# Nanobody design against an archaeal tetratricopeptide repeat protein

Target, a tetratricopeptide repeat protein from Archaea: MAEECAQSEAVNMDEATIKSQRRVLMMAQTTNNESNEMTALADLAHLLLKKNELEEAKLLLDQSLELARGMKDDIGLIVAHWGLADAAHLEKDEDEEVLHLSQVAAMHMMMGEPIPKDIKERLKEITG

Starting nanobody, numbered sequentially along the chain: EVQLVESGGGLVQAGGSLRLSCVASGIAGNLIYMAWYRQPPGNERDWVATIYRDSTDYADSVKGRFTVSRDNAKNTLYLQMNSLEPEDTATYYCWDPLRKIWGQGTLVTVSS

In silico complex, binder last:
Amino acid sequence: MAEECAQSEAVNMDEATIKSQRRVLMMAQTTNNESNEMTALADLAHLLLKKNELEEAKLLLDQSLELARGMKDDIGLIVAHWGLADAAHLEKDEDEEVLHLSQVAAMHMMMGEPIPKDIKERLKEITG
Amino acid sequence: EVQLVESGGGLVQAGGSLRLSCVASGIAGNLIYMAWYRQPPGNERDWVATIYRDSTDYADSVKGRFTVSRDNAKNTLYLQMNSLEPEDTATYYCWDPLRKIWGQGTLVTVSS
């Protein structure tokens, strides 16, 4: 009973959060704010990844990636690639996962920053 | 409009603990990629910690003593600081790299 109530409340919070984020995305698109749209796409996609809604998540991440590329927004590129790697992981698509993890690693190196622990560990696991 | 507000700073004795909060407004409960920075008096702003989804990274000077965490239901980022040293004295800022927004900062003073 208490466990079922807690689970139902958590599901309602996730659904409400996704609904709110869809409205944020729509507002960014309506106002033609590319930076807000890029961010809202990434935010919504990552929520959908948590719910294993991979096809929609990938479409949104691809769109976010295109905007980041056009704006030359390094952080936007990193977040989009990291999310696409997560989607590939959930699909057990190791080739796609390595592709996107490698992009995240390369971008950190180009920025003069350490490669994140998550990226290093996942690349090592897949490639030996 | 998105705003970040830090709180929880104050005066603490060396060896003590302090928990900082960064509340995000104008975001629908999704703090995917967030960071903590600090600016010691008269110095540059230094990176402290980063959280991306479930992954965390820390500056060497704080590893093992500081823990970053997130509560998406409250749109809040936390920095738990243990075993504080006088060198940790700084104004602490939360940073949202995607939105390029800084908080206003909260002062932490660690006395010997």

All structures and outcomes here are computed predictions, with no experiments behind them.

## D to Y at position 57

The first candidate replaced D57 in the binder's CDR2, which only grazed the target's P116 and K117. It ranked far lower than the starting design, which remained the current lead.

The tyrosine rested against P116, but the binder's Y52 lost its hydrogen bond to the target's G83 backbone, and its R53 stopped leaning on H46. Fitting in the ring probably disturbed the rest of the loop.

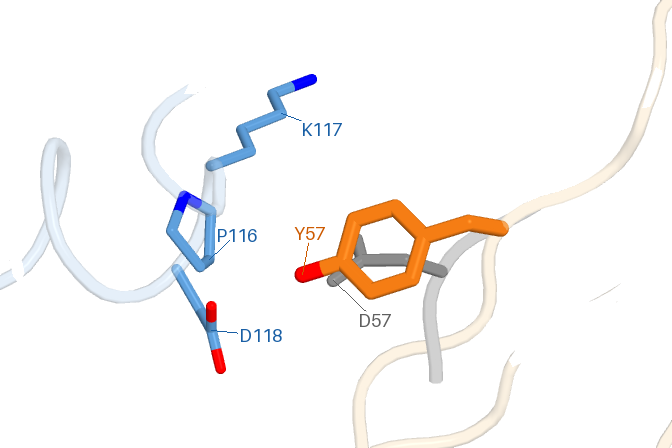
D to Y at position 57 near P116, K117 and D118, with the old side chain gray, the new one orange and target residues blue. Only one of the repeated predictions is pictured each time, with dashes for its possible hydrogen bonds; some don't hold up in repeat predictions, and the text doesn't count them.

## P to V at position 97

In CDR3, the binder's P97 lay against the target's I75. Valine here was expected to hurt binding and was not kept.

It still reached I75, so the contacts did not explain the drop. Proline restricts the backbone, and that stiffness may have helped shape the loop.

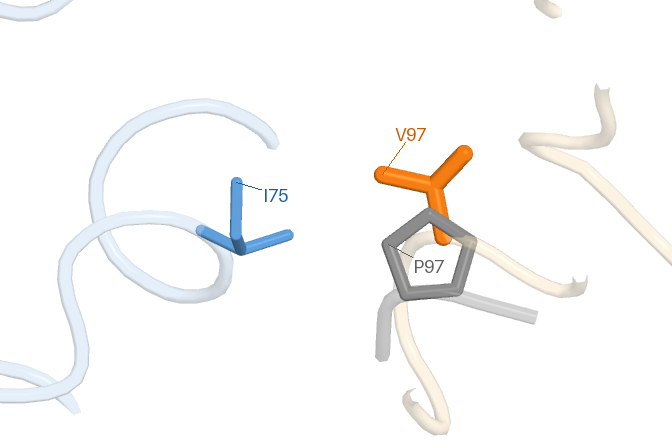
P to V at position 97, with the target's I75.

## Y to I at position 33

The binder's Y33, in CDR1, covered the target's hydrophobic I75 and V79. The isoleucine candidate ranked lower than the current lead.

The new side chain only brushed V79 and no longer reached I75, although the binder's I32 picked up contact with V79. Isoleucine is hydrophobic enough for this patch, but probably lacked the ring's reach and breadth.

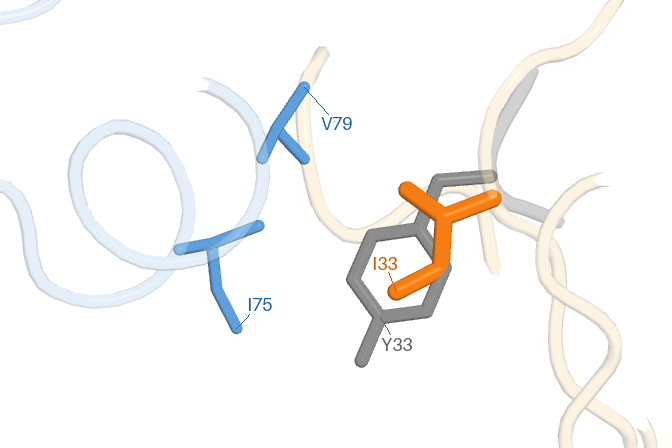
Y to I at position 33, with the target's I75 and V79.

## Y to R at position 33

Next, arginine took the place of the same tyrosine over the target's I75 and V79. This replacement was expected to hurt badly.

No reliable binding arrangement emerged, leaving no new contacts to interpret. Arginine has the length that isoleucine lacks, but burying its charge against hydrocarbon side chains was likely costly.

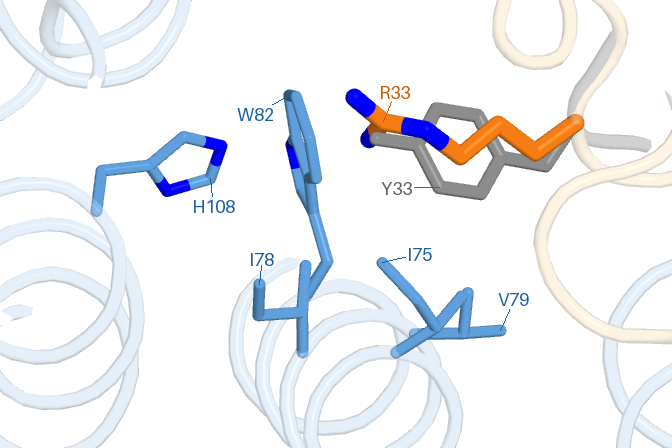
Y to R at position 33, with the variant overlaid on the earlier design's pose near the target's I75, I78, V79, W82 and H108.

## L to I at position 98

L98 in the binder's CDR3 nestled against the target's T39, I75 and V79. With its isomer isoleucine there, the candidate ranked much lower.

The complex could not be modelled with confidence. Isoleucine branches closer to the backbone than leucine does, so one plausible reading is that this site needed a particular shape as well as hydrophobicity.

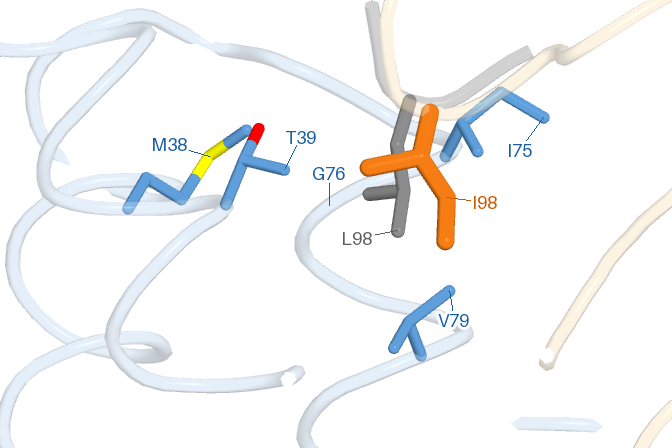
L to I at position 98, with the target's M38, T39, I75, G76 and V79.

## I to H at position 32

The binder's I32, in CDR1, sat against the target's A42, D43 and H46. A large loss of binding was predicted for histidine.

The ring made only glancing contact with D43, H46 and V79. The binder's N30 gained contact with H46, while its Y52 lost a hydrogen bond to that residue. A flat, polar ring apparently fitted this space poorly and unsettled its neighbours.

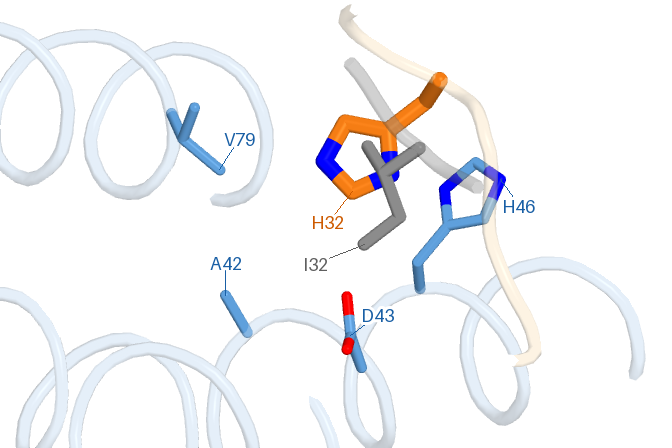
I to H at position 32, with the target's A42, D43, H46 and V79.

## S to E at position 55

S55 in the binder's CDR2 touched the target's D118. Glutamate was expected to hurt, and the current lead stood.

The contact survived, but it now brought negative charges close together. Repulsion that the small, neutral serine avoided was the likely cause.

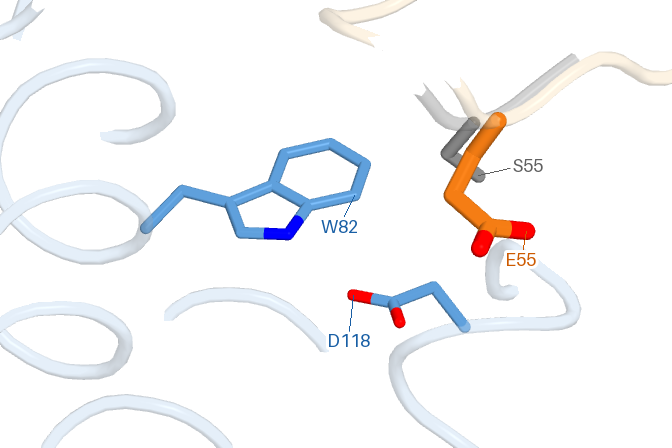
S to E at position 55, with the target's W82 and D118.

## R to G at position 99

The binder's R99, in CDR3, ran alongside the target's T39 and formed a salt bridge with D43. The glycine candidate ranked far below the current lead.

Its placement on the target was too uncertain to interpret. Glycine removes both the charge and the side chain's contact surface while loosening the backbone, and any of these could have contributed.

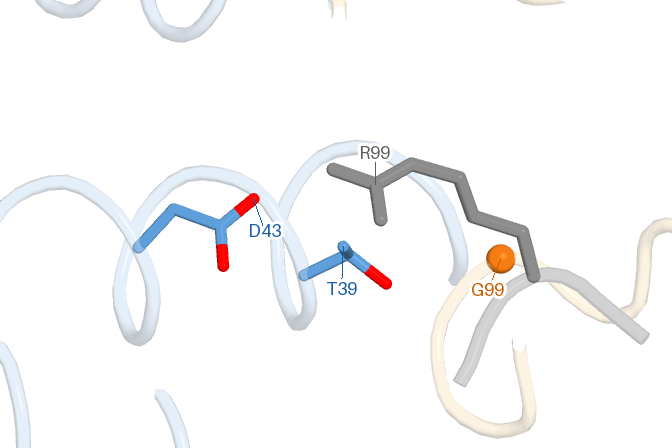
R to G at position 99, with the target's T39 and D43.

## I to R at position 32

This candidate put arginine where the binder's I32 met the target's A42, D43 and H46. It was expected to hurt binding severely.

Locally, the arginine formed a salt bridge with D43, hydrogen bonded to the A42 backbone and lay against H46. However, the nanobody shifted. Its D57 gained contact with the target's P114, but its Y33 left V79 and its Y52 lost the hydrogen bonds to H46 and G83. As with histidine, a larger polar residue seemed to cost more in the surrounding fit than it supplied.

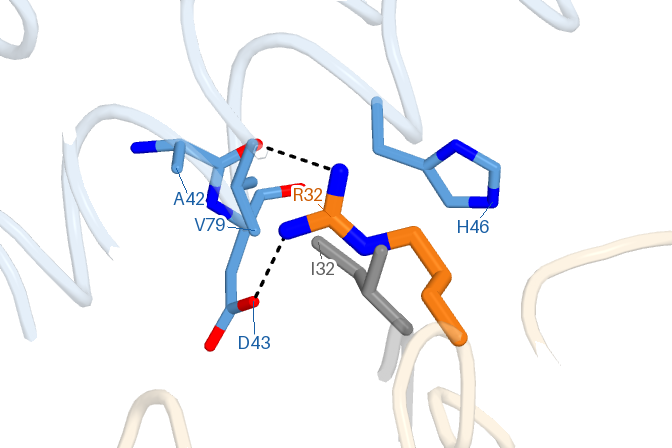
I to R at position 32, with the target's A42, D43, H46 and V79.

## Y to V at position 52

The binder's Y52, in CDR2, contacted the target's W82 and hydrogen bonded to H46 and the G83 backbone. Valine ranked about level with the current lead and was not adopted.

It kept the W82 contact without those hydrogen bonds, and the pose moved. The binder's G29 backbone now bonded to H46, which N30 also touched. Its Y33 traded the target's V79 for I78, and its R53 came away from H46. The new contacts may have offset the losses.

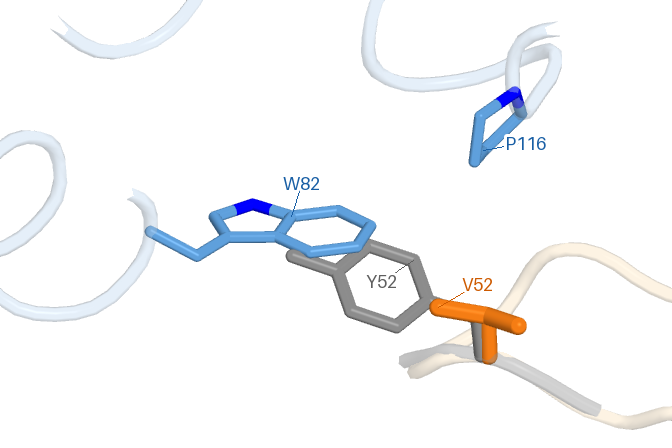
Y to V at position 52, with the old binder overlaid on the new pose near the target's W82 and P116.

## R to Q at position 99

Glutamine replaced the binder's R99, which had contacted the target's T39 and paired with D43. The candidate ranked lower.

The shorter, neutral side chain merely skimmed the target's N36 and T39, and the salt bridge was gone. Together with the larger drop for glycine, this suggested that both length and positive charge mattered here.

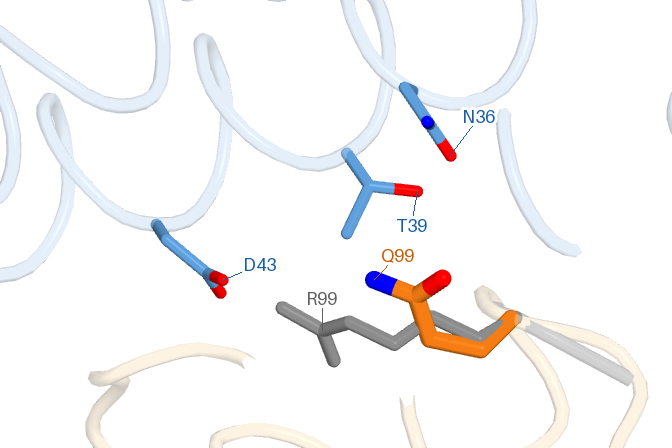
R to Q at position 99, with the target's N36, T39 and D43.

## N to G at position 30

N30 in the binder's CDR1 hydrogen bonded to the backbone of the target's D43 and lay against D43 and L47. Glycine was expected to make little difference, so asparagine stayed.

Only a faint contact with D43 remained. Asparagine apparently contributed little overall, perhaps because its polar amide was a mediocre partner for L47.

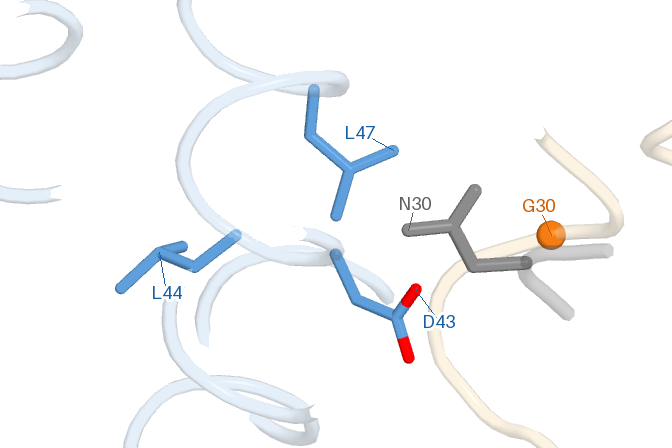
N to G at position 30, with the target's D43, L44 and L47.

## Y to K at position 33

Lysine was tried in place of the binder's Y33, the ring covering the target's I75 and V79. This candidate ranked far lower than the current lead.

The nanobody adopted a different pose, with the lysine just reaching the target's E113. Both positively charged replacements had fared worse than isoleucine, which suggested that the hydrophobic patch tolerated lost bulk better than added charge.

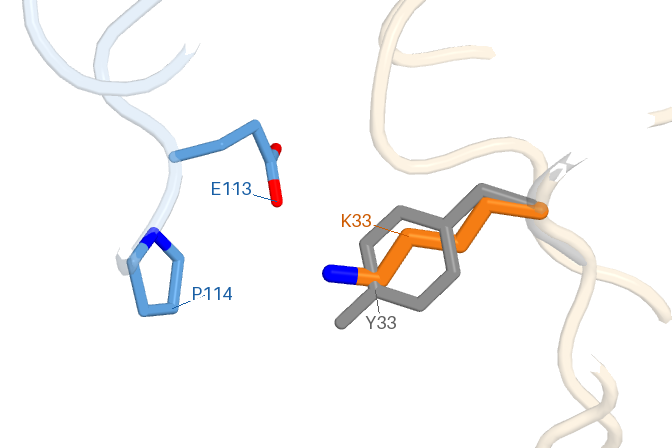
Y to K at position 33, with the old binder overlaid on the new pose near the target's E113 and P114.

## N to I at position 30

Isoleucine replaced the binder's N30, which touched the target's D43 and L47 and bonded to the D43 backbone. The replacement was expected to help, and this candidate became the current lead.

I30 contacted both residues and hydrogen bonded to D43 through its own backbone. The binder's A28 also gained a backbone hydrogen bond to the target's Q21. Since glycine had changed little, the benefit plausibly came from giving L47 a hydrophobic partner.

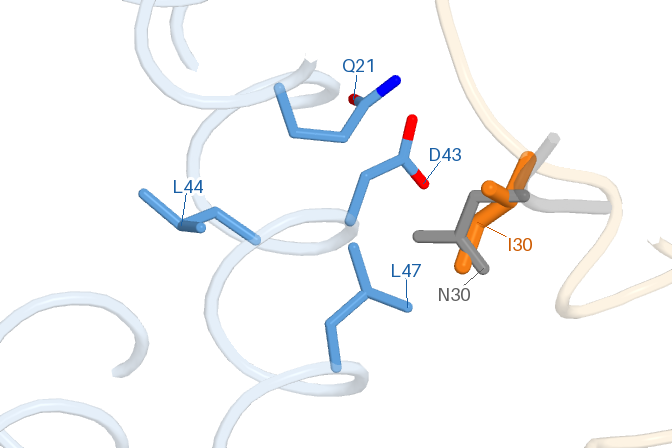
N to I at position 30, with the target's Q21, D43, L44 and L47.

## P to A at position 97

With I30 in place, alanine replaced the binder's P97 beside the target's I75. It ranked lower than the current lead and was dropped.

Alanine hardly reached I75. The binder's I32 gained contacts with A42 and D43, but its A28 lost the bond to Q21. Valine had maintained the I75 contact and also ranked lower, so proline's backbone constraint was the more likely common factor.

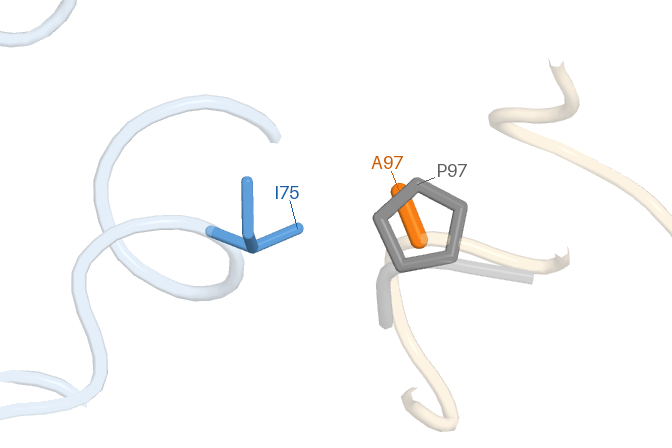
P to A at position 97, with the target's I75.

## R to N at position 53

The binder's R53, in CDR2, leaned on the target's H46 and D86 and formed a salt bridge with D86. The asparagine candidate ranked higher, making the design with I30 and N53 the current lead.

N53 gave up the arginine's contacts and hydrogen bonded to the target's K50. The binder's D54 gained a salt bridge with K50 and its D57 settled against P116, although the bond between its A28 and the target's Q21 disappeared. Removing a long, positive side chain may have let the loop approach the positive K50, outweighing the lost pairing with D86.

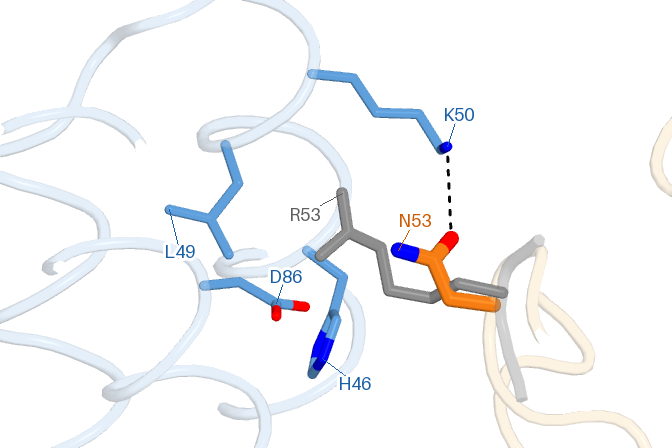
R to N at position 53, with the target's H46, L49, K50 and D86.

## Y to F at position 52

In the current lead, the binder's Y52 lay against the target's H46, V79 and W82 and hydrogen bonded to H46 and the G83 backbone. Phenylalanine, which lacks only the hydroxyl, was expected to hurt and was not kept.

The ring contacts persisted, but the hydrogen bonds vanished and the binder's D57 lost its contact with P116. The hydroxyl probably mattered in this pose. Valine had done without it, but in an earlier design and with a shift that brought other contacts.

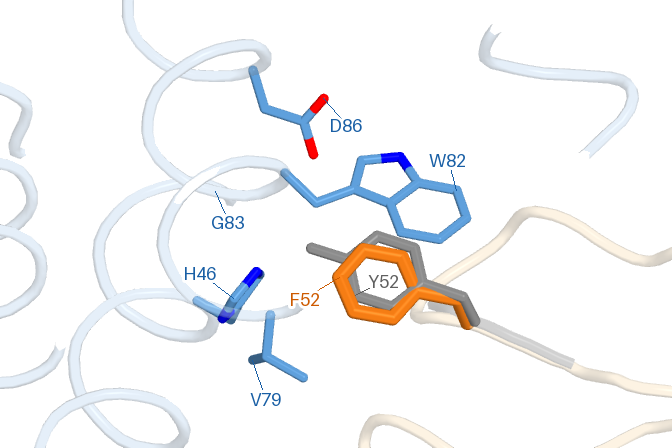
Y to F at position 52, with the target's H46, V79, W82, G83 and D86.

## G to A at position 29

G29 in the binder's CDR1 lay just within reach of the target's Q21. Alanine left the ranking essentially unchanged, and glycine was retained.

The contact with Q21 stayed marginal, so the added methyl group apparently found little to engage or obstruct.

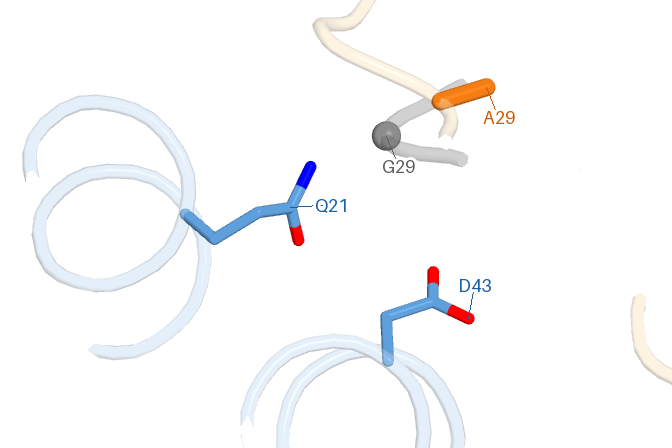
G to A at position 29, with the target's Q21 and D43.

## The resulting design and the target's preferences

The best design carried N to I at position 30 and R to N at position 53. It ranked higher than the start, and its interface was predicted with confidence.

Final nanobody: EVQLVESGGGLVQAGGSLRLSCVASGIAGILIYMAWYRQPPGNERDWVATIYNDSTDYADSVKGRFTVSRDNAKNTLYLQMNSLEPEDTATYYCWDPLRKIWGQGTLVTVSS

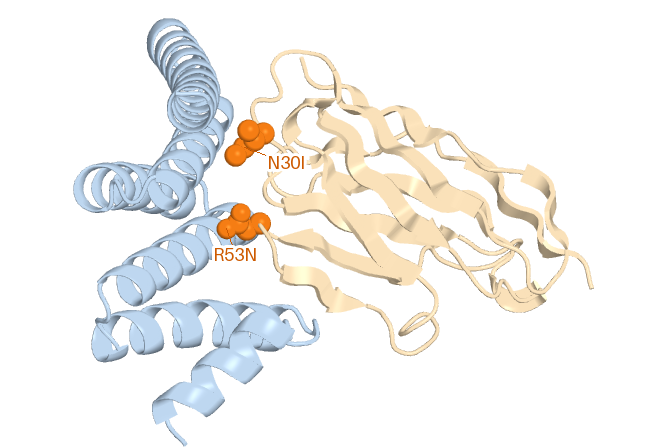
The whole final complex, with the target pale blue, the binder pale orange and the side chains that differ from the start as orange spheres.

The predictions favored hydrophobic, closely fitting cover for the target's I75 and V79, supplied by the binder's Y33, P97 and L98. They also favored isoleucine at binder position 32, beside H46, and at position 30, beside L47.

Among polar interactions, they favored the binder's R99 pairing with the target's D43, and neutral N53 with acidic D54 facing K50. In the final pose, the binder's Y52 was preferred with its hydroxyl, bonding to H46 and G83. Small, neutral S55 suited the target's D118, while the binder's D57 met P116 and K117. The binder's K100 paired with D73, though it was never varied.

The predictions disfavored positive charge at binder position 33, larger polar residues at 32, negative charge at 55, tyrosine at 57, and the loss of either proline at 97 or arginine at 99. Even isoleucine for leucine at 98 was strongly disfavored. A new salt bridge or contact was not expected to help when it disrupted the neighbouring fit.